The target is large ribosomal subunit protein bL9 from Planctomycetota.

Target sequence: MKVLELLLVQDVPKLGRKGEIVKVKNGYGRNFLLPNKMASTVTKESLRQLEVEKKRQLQLELAKKEELKKMAKVLEVSTCNIEIKANEEGKLFGSISYATISEVFQKMGFDVKAEDIELEDASRYPIKELGIFPIQIRLHPEITAKGKVWVVPETES

Starting minibinder sequence: SRLARARREMKAAKEEMEKMNKRLIKSFNENGEADEKLFEKQEEAKKEYYKAFARFMRVMREES

This is the structural model for those sequences.
Amino acid sequence: MKVLELLLVQDVPKLGRKGEIVKVKNGYGRNFLLPNKMASTVTKESLRQLEVEKKRQLQLELAKKEELKKMAKVLEVSTCNIEIKANEEGKLFGSISYATISEVFQKMGFDVKAEDIELEDASRYPIKELGIFPIQIRLHPEITAKGKVWVVPETES
Amino acid sequence: SRLARARREMKAAKEEMEKMNKRLIKSFNENGEADEKLFEKQEEAKKEYYKAFARFMRVMREES
């Protein structure tokens, strides 16, 4: 008849999200959730600790967003240069992929993954000619840097 | 030739832009943000590089 009210301290599949108060069978709470630190008793102390942790996580998120906004400004003025062979009409013998673009940014010191890069004009992908190609780089769901890829001819030796 | 000269000018502008870009990134990495003057120098170098690239592309098309 009696159930145990617990405060979840982490997400528990099919039960609830971190910070929710749930009612569970006494055995499940006592023998599984509490010992594995997946929930705590609902007390002033446990609620206060949860609120402190939520504040800490929010502050970390805000600091990371500010760092990424500053990084986006640097990326937007940085130039991704790709030197490649082209014919006299400026057409490449192969093509340039997002993986190649990602590698150039990584060599510049930016942790930019291929899946986070997109040409602004998708019809120009894959890149098969010399030119300047506007791109978007997703750094965060709320932060996108607008950069450019410069596809230029190889320097003659 | 016009093409060879345009290529040399583009290479020189590219090298200057890359030099400024490395300084900008270094400032960002060391201080968490880059100095405003370095953004201005990078934008200026990028403008010169764009002009040289555009000229190279025009000359290349005219001589192809």

Every structure and outcome described here is a model's prediction, and none comes from an experiment.

## E43Y

What happens when E43Y puts an aromatic ring in the binder's second helix? The candidate ranks worse than the starting design, which remains the parent sequence. E43 rests against target V77, whereas tyrosine finds no lasting contact. Binder K46 also shifts its packing from target V77 to W150, so looser coverage of V77 may be the cost.

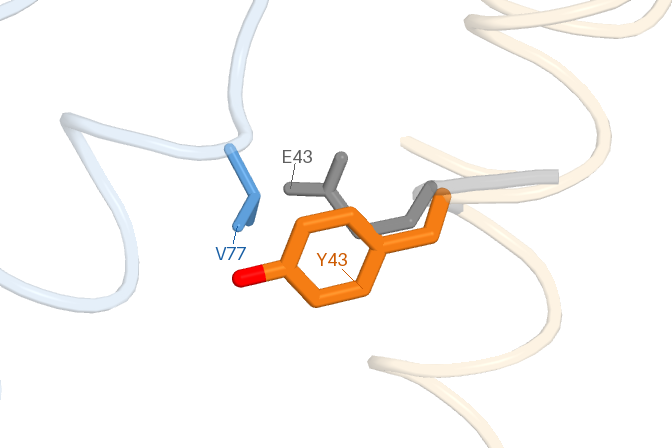
E43Y beside target V77, with the old side chain in gray, the new one in orange and the target residue in blue. The close-ups each come from a single predicted structure, whose polar contacts are dashed; the text goes by what most predictions agree on, which may be fewer bonds.

## N21Q

Does N21Q, which lengthens a first-helix amide by one carbon, make a difference? It ranks better and joins the parent sequence. N21 touches and hydrogen-bonds to target S78. Glutamine lies against both S78 and T79 and bonds to the T79 backbone instead, suggesting that the extra reach places the amide more favorably on this loop.

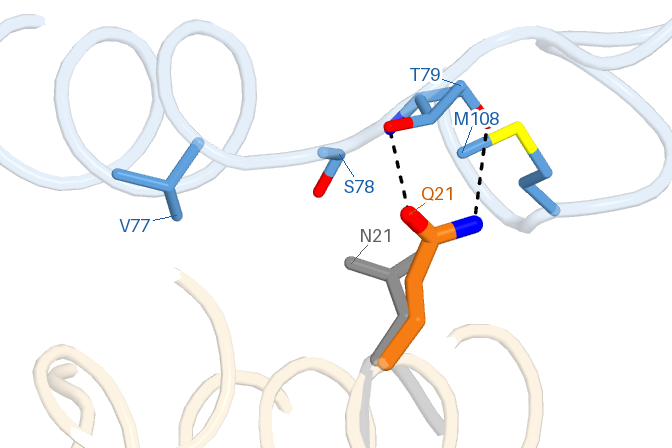
N21Q with target V77, S78, T79 and M108.

## Q42E

How does the second helix respond to Q42E, an acid for an amide of similar shape? This candidate ranks far worse and is dropped. Q42 sits against target V77 and hydrogen-bonds to its backbone, while the glutamate version cannot be placed reliably on the target. There are no new contacts to compare, but a plausible cause is that charged glutamate cannot donate a hydrogen bond to a backbone carbonyl.

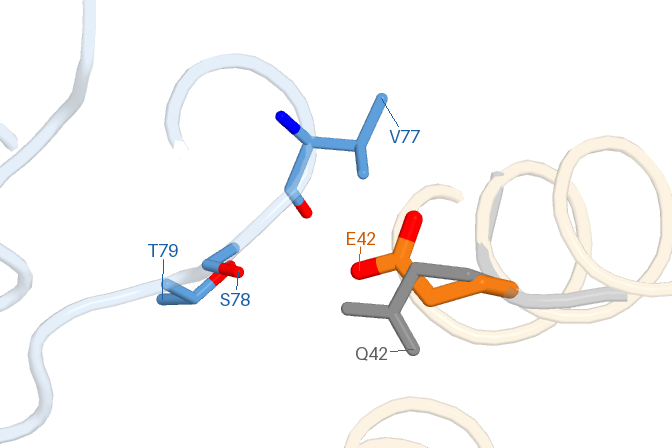
Q42E with target V77, S78 and T79.

## Y49R

What comes of Y49R, which exchanges a second-helix ring for a flexible, positive side chain? The result ranks far worse, so Y49 stays. Arginine retains the hydrogen bond to target N81 and contact with W150, but loses tyrosine's packing against N81. Although binder E18 gains a bond to N81, binder M17 and E43 lose touch with target T79 and V77, respectively. The ring probably helps seat both helices.

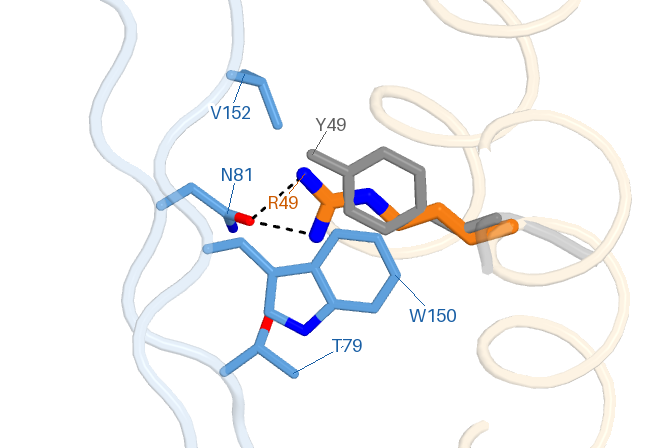
Y49R with target T79, N81, W150 and V152.

## K11H

How does the first helix fare with the compact ring of K11H? It ranks better, and the replacement is carried forward with N21Q. K11 touches only target T155, while histidine also meets E83 and E154 and hydrogen-bonds to the P153 backbone. Elsewhere, binder M10 reaches target V152, and binder E18 bonds to target N81. The ring seems to fit this region more closely than lysine does.

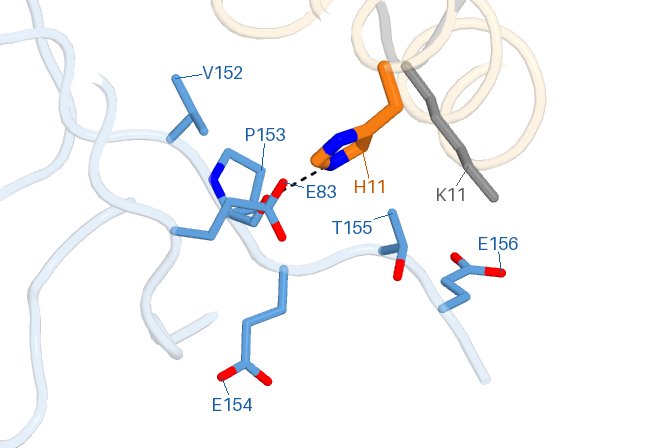
K11H with target E83, P153, E154 and T155.

## F53W

What does a larger ring, F53W, do in the second helix? The candidate ranks about the same, and F53 is kept. Phenylalanine covers target G131, I132, W150 and V152. Tryptophan holds the first three but loses V152, and binder M60 slips off target E88, so the added bulk brings no new partners.

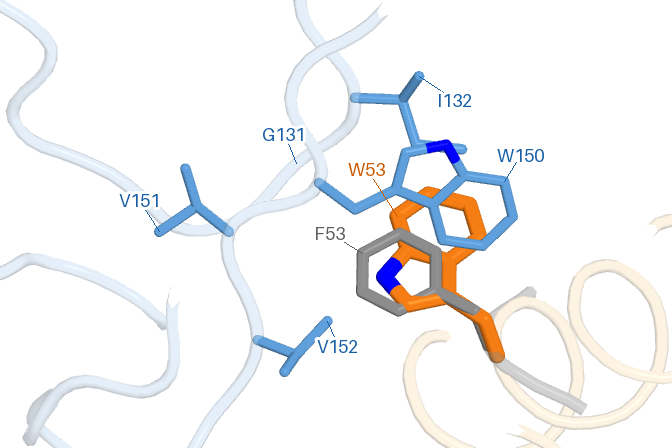
F53W with target G131, I132, W150 and V152.

## R7M

Does removing a first-helix charge with R7M matter? The ranking hardly moves, and the parent sequence stands. R7 forms a salt bridge with target E156 and a hydrogen bond to the E154 backbone. Methionine exchanges both for nonpolar contact with P153, which may compensate, or those polar links may contribute little.

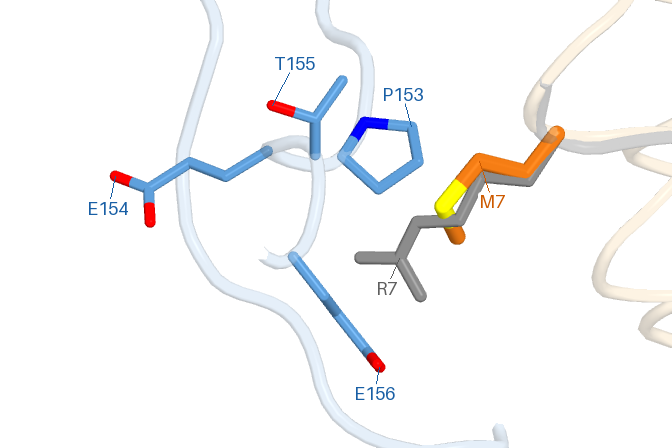
R7M with target P153, E154 and E156.

## S64I

What about S64I, a hydrophobic replacement at the binder's C-terminus? It ranks roughly level with the parent sequence and is not retained. Serine only grazes target E88, whereas isoleucine leans on E88 and E89. Contact between a chain end and an acidic loop may be too exposed to count for much.

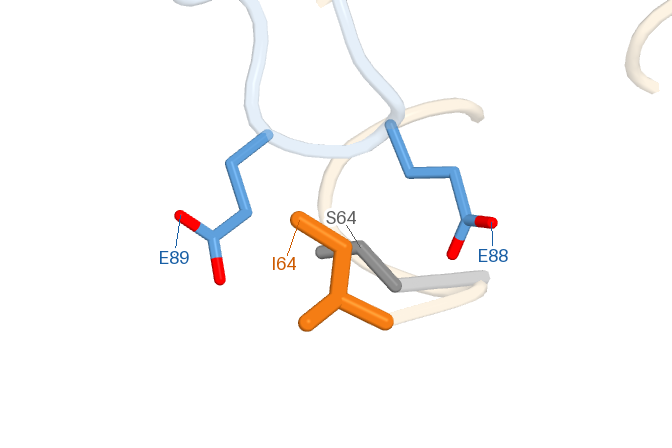
S64I with target E88 and E89.

## F28W

How does enlarging a first-helix ring with F28W turn out? The rank is essentially unchanged, so F28 remains. Phenylalanine lies along target helix residues K70, M71 and V74. Tryptophan trades K70 for F110 while binder E33 settles against K70, apparently an even exchange.

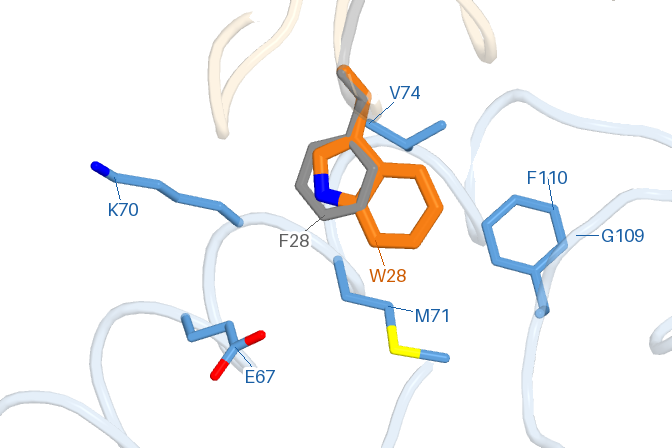
F28W with target K70, M71, V74 and F110.

## R7K

What if the first helix keeps its charge but changes side chain through R7K? This ranks about the same and is set aside. Lysine preserves the salt bridge to target E156, loses the E154 backbone bond and touches P153. Since arginine, methionine and lysine fare alike, neither polar link appears essential.

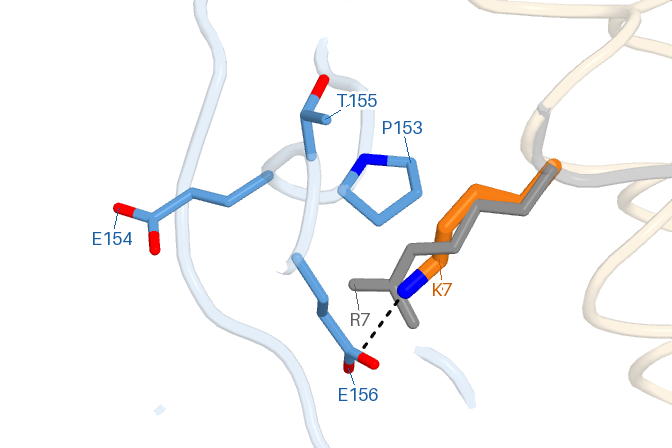
R7K with target P153, E154 and E156.

## F53Y

Does adding a hydroxyl in the second helix with F53Y change anything? The candidate ranks much like the parent sequence, which keeps F53. Tyrosine preserves phenylalanine's packing and adds hydrogen bonds to the backbone of target G131 and V151, while binder K14 loses contact with target V152. The new bonds may only repay the cost of taking the hydroxyl out of water.

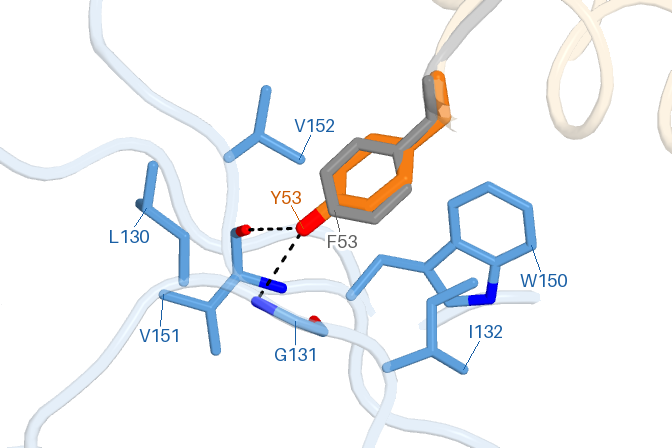
F53Y with target G131, I132, W150, V151 and V152.

## F28Q

What follows when F28Q turns a first-helix ring into an amide? The two versions rank about equally, and F28 stays. Glutamine still reaches target K70 and V74 but gives up M71, and binder E33 again presses against K70. An aromatic ring therefore seems optional here.

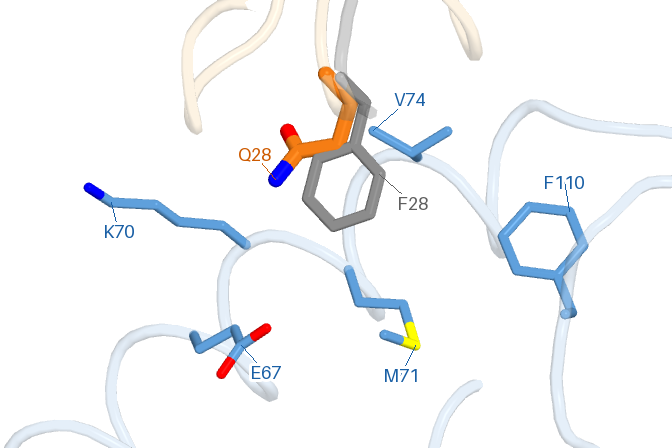
F28Q with target K70, M71 and V74.

## M60Y

How does M60Y fare near the end of the second helix? It ranks worse and is discarded. Both side chains contact target E88, E89, G90 and L130, and tyrosine adds a hydrogen bond to the N87 backbone. These contacts do not explain the decline, though flexible methionine may adapt to the loops more easily.

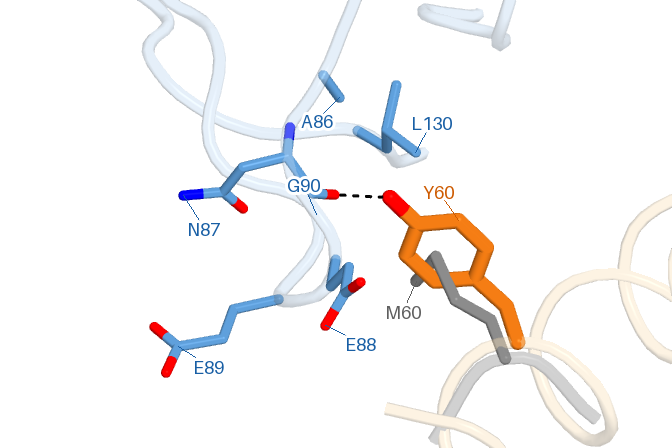
M60Y with target N87, E88, E89, G90 and L130.

## G32Y

What does G32Y do by adding a side chain to the binder's connecting loop? It makes no real difference to the rank and is not adopted. Glycine just brushes target K70, while tyrosine rests on E67. That contact may be too peripheral to matter.

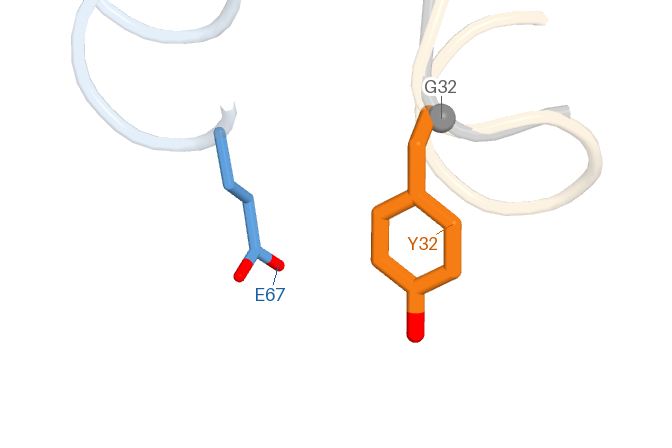
G32Y with target E67.

## K14M

Where does K14M, a neutral replacement of similar length in the first helix, leave the design? It ranks about the same, so K14 remains. Methionine keeps lysine's packing against target N81 and E83 but loses V152 and the E83 salt bridge. The charge pair seems to add little here.

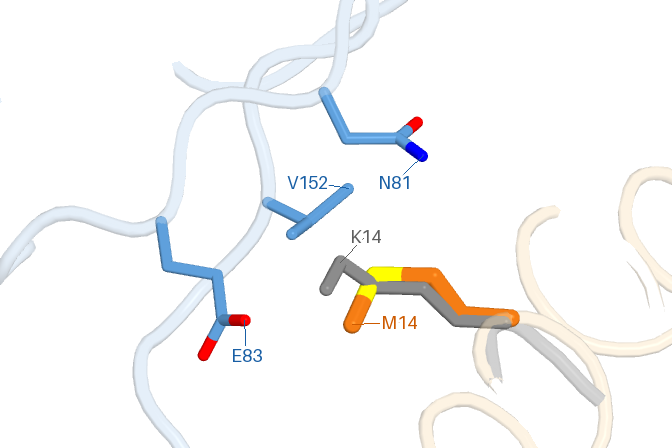
K14M with target N81, E83 and V152.

## M17Y

What is the effect of a polar ring in the first helix, M17Y? The candidate ranks on a par with the parent sequence and is not kept. Methionine simply touches target T79, whereas tyrosine also hydrogen-bonds to its side chain and backbone. Binder E33 and K46 gain packing against target K70 and W150, respectively, but binder L24 and F39 lose target V74, and F39 also loses K73. The gains and losses may cancel.

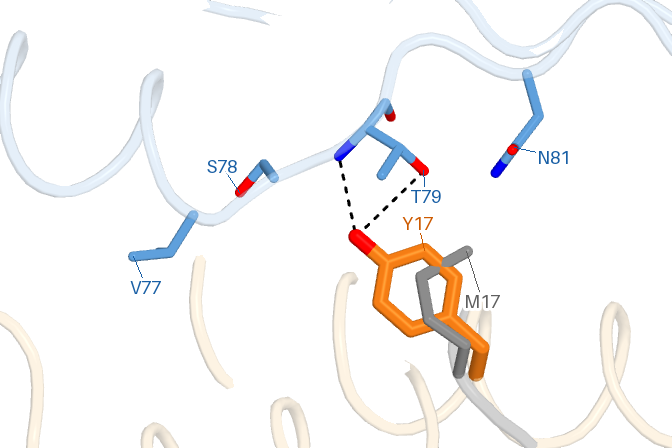
M17Y with target V77, S78, T79 and N81.

## The resulting design

The best design is N21Q+K11H, which ranks far better than the start.

Its sequence: SRLARARREMHAAKEEMEKMQKRLIKSFNENGEADEKLFEKQEEAKKEYYKAFARFMRVMREES

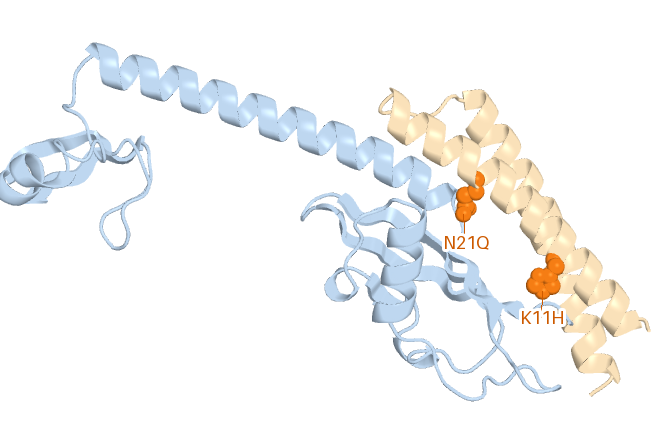
The whole complex, with the target in pale blue, the binder in pale orange and the N21Q+K11H side chains as orange spheres.

The predictions favor well-placed polar groups along the target's backbone: binder Q42 at target V77, Q21 at target T79, and H11 at target P153. They also favor tyrosine at binder position 49, against target N81 and W150, and methionine over tyrosine at position 60, against target E88 to G90 and L130.

Binder position 53 covers the patch around target I132 and W150 about equally well with any of the three aromatic rings tried. Binder L24, I25, F39 and Y50 supply further nonpolar contact, though their importance is untested. Positions 7, 14, 17, 28, 32 and 64 tolerate the replacements tried without benefit.

For predicted binding, the main things to avoid are an acid at binder position 42 and arginine at 49, followed by tyrosine at 43 or 60. Extra bulk or an extra hydrogen bond does not by itself earn a better rank, so each is best judged together with what happens to the neighboring contacts.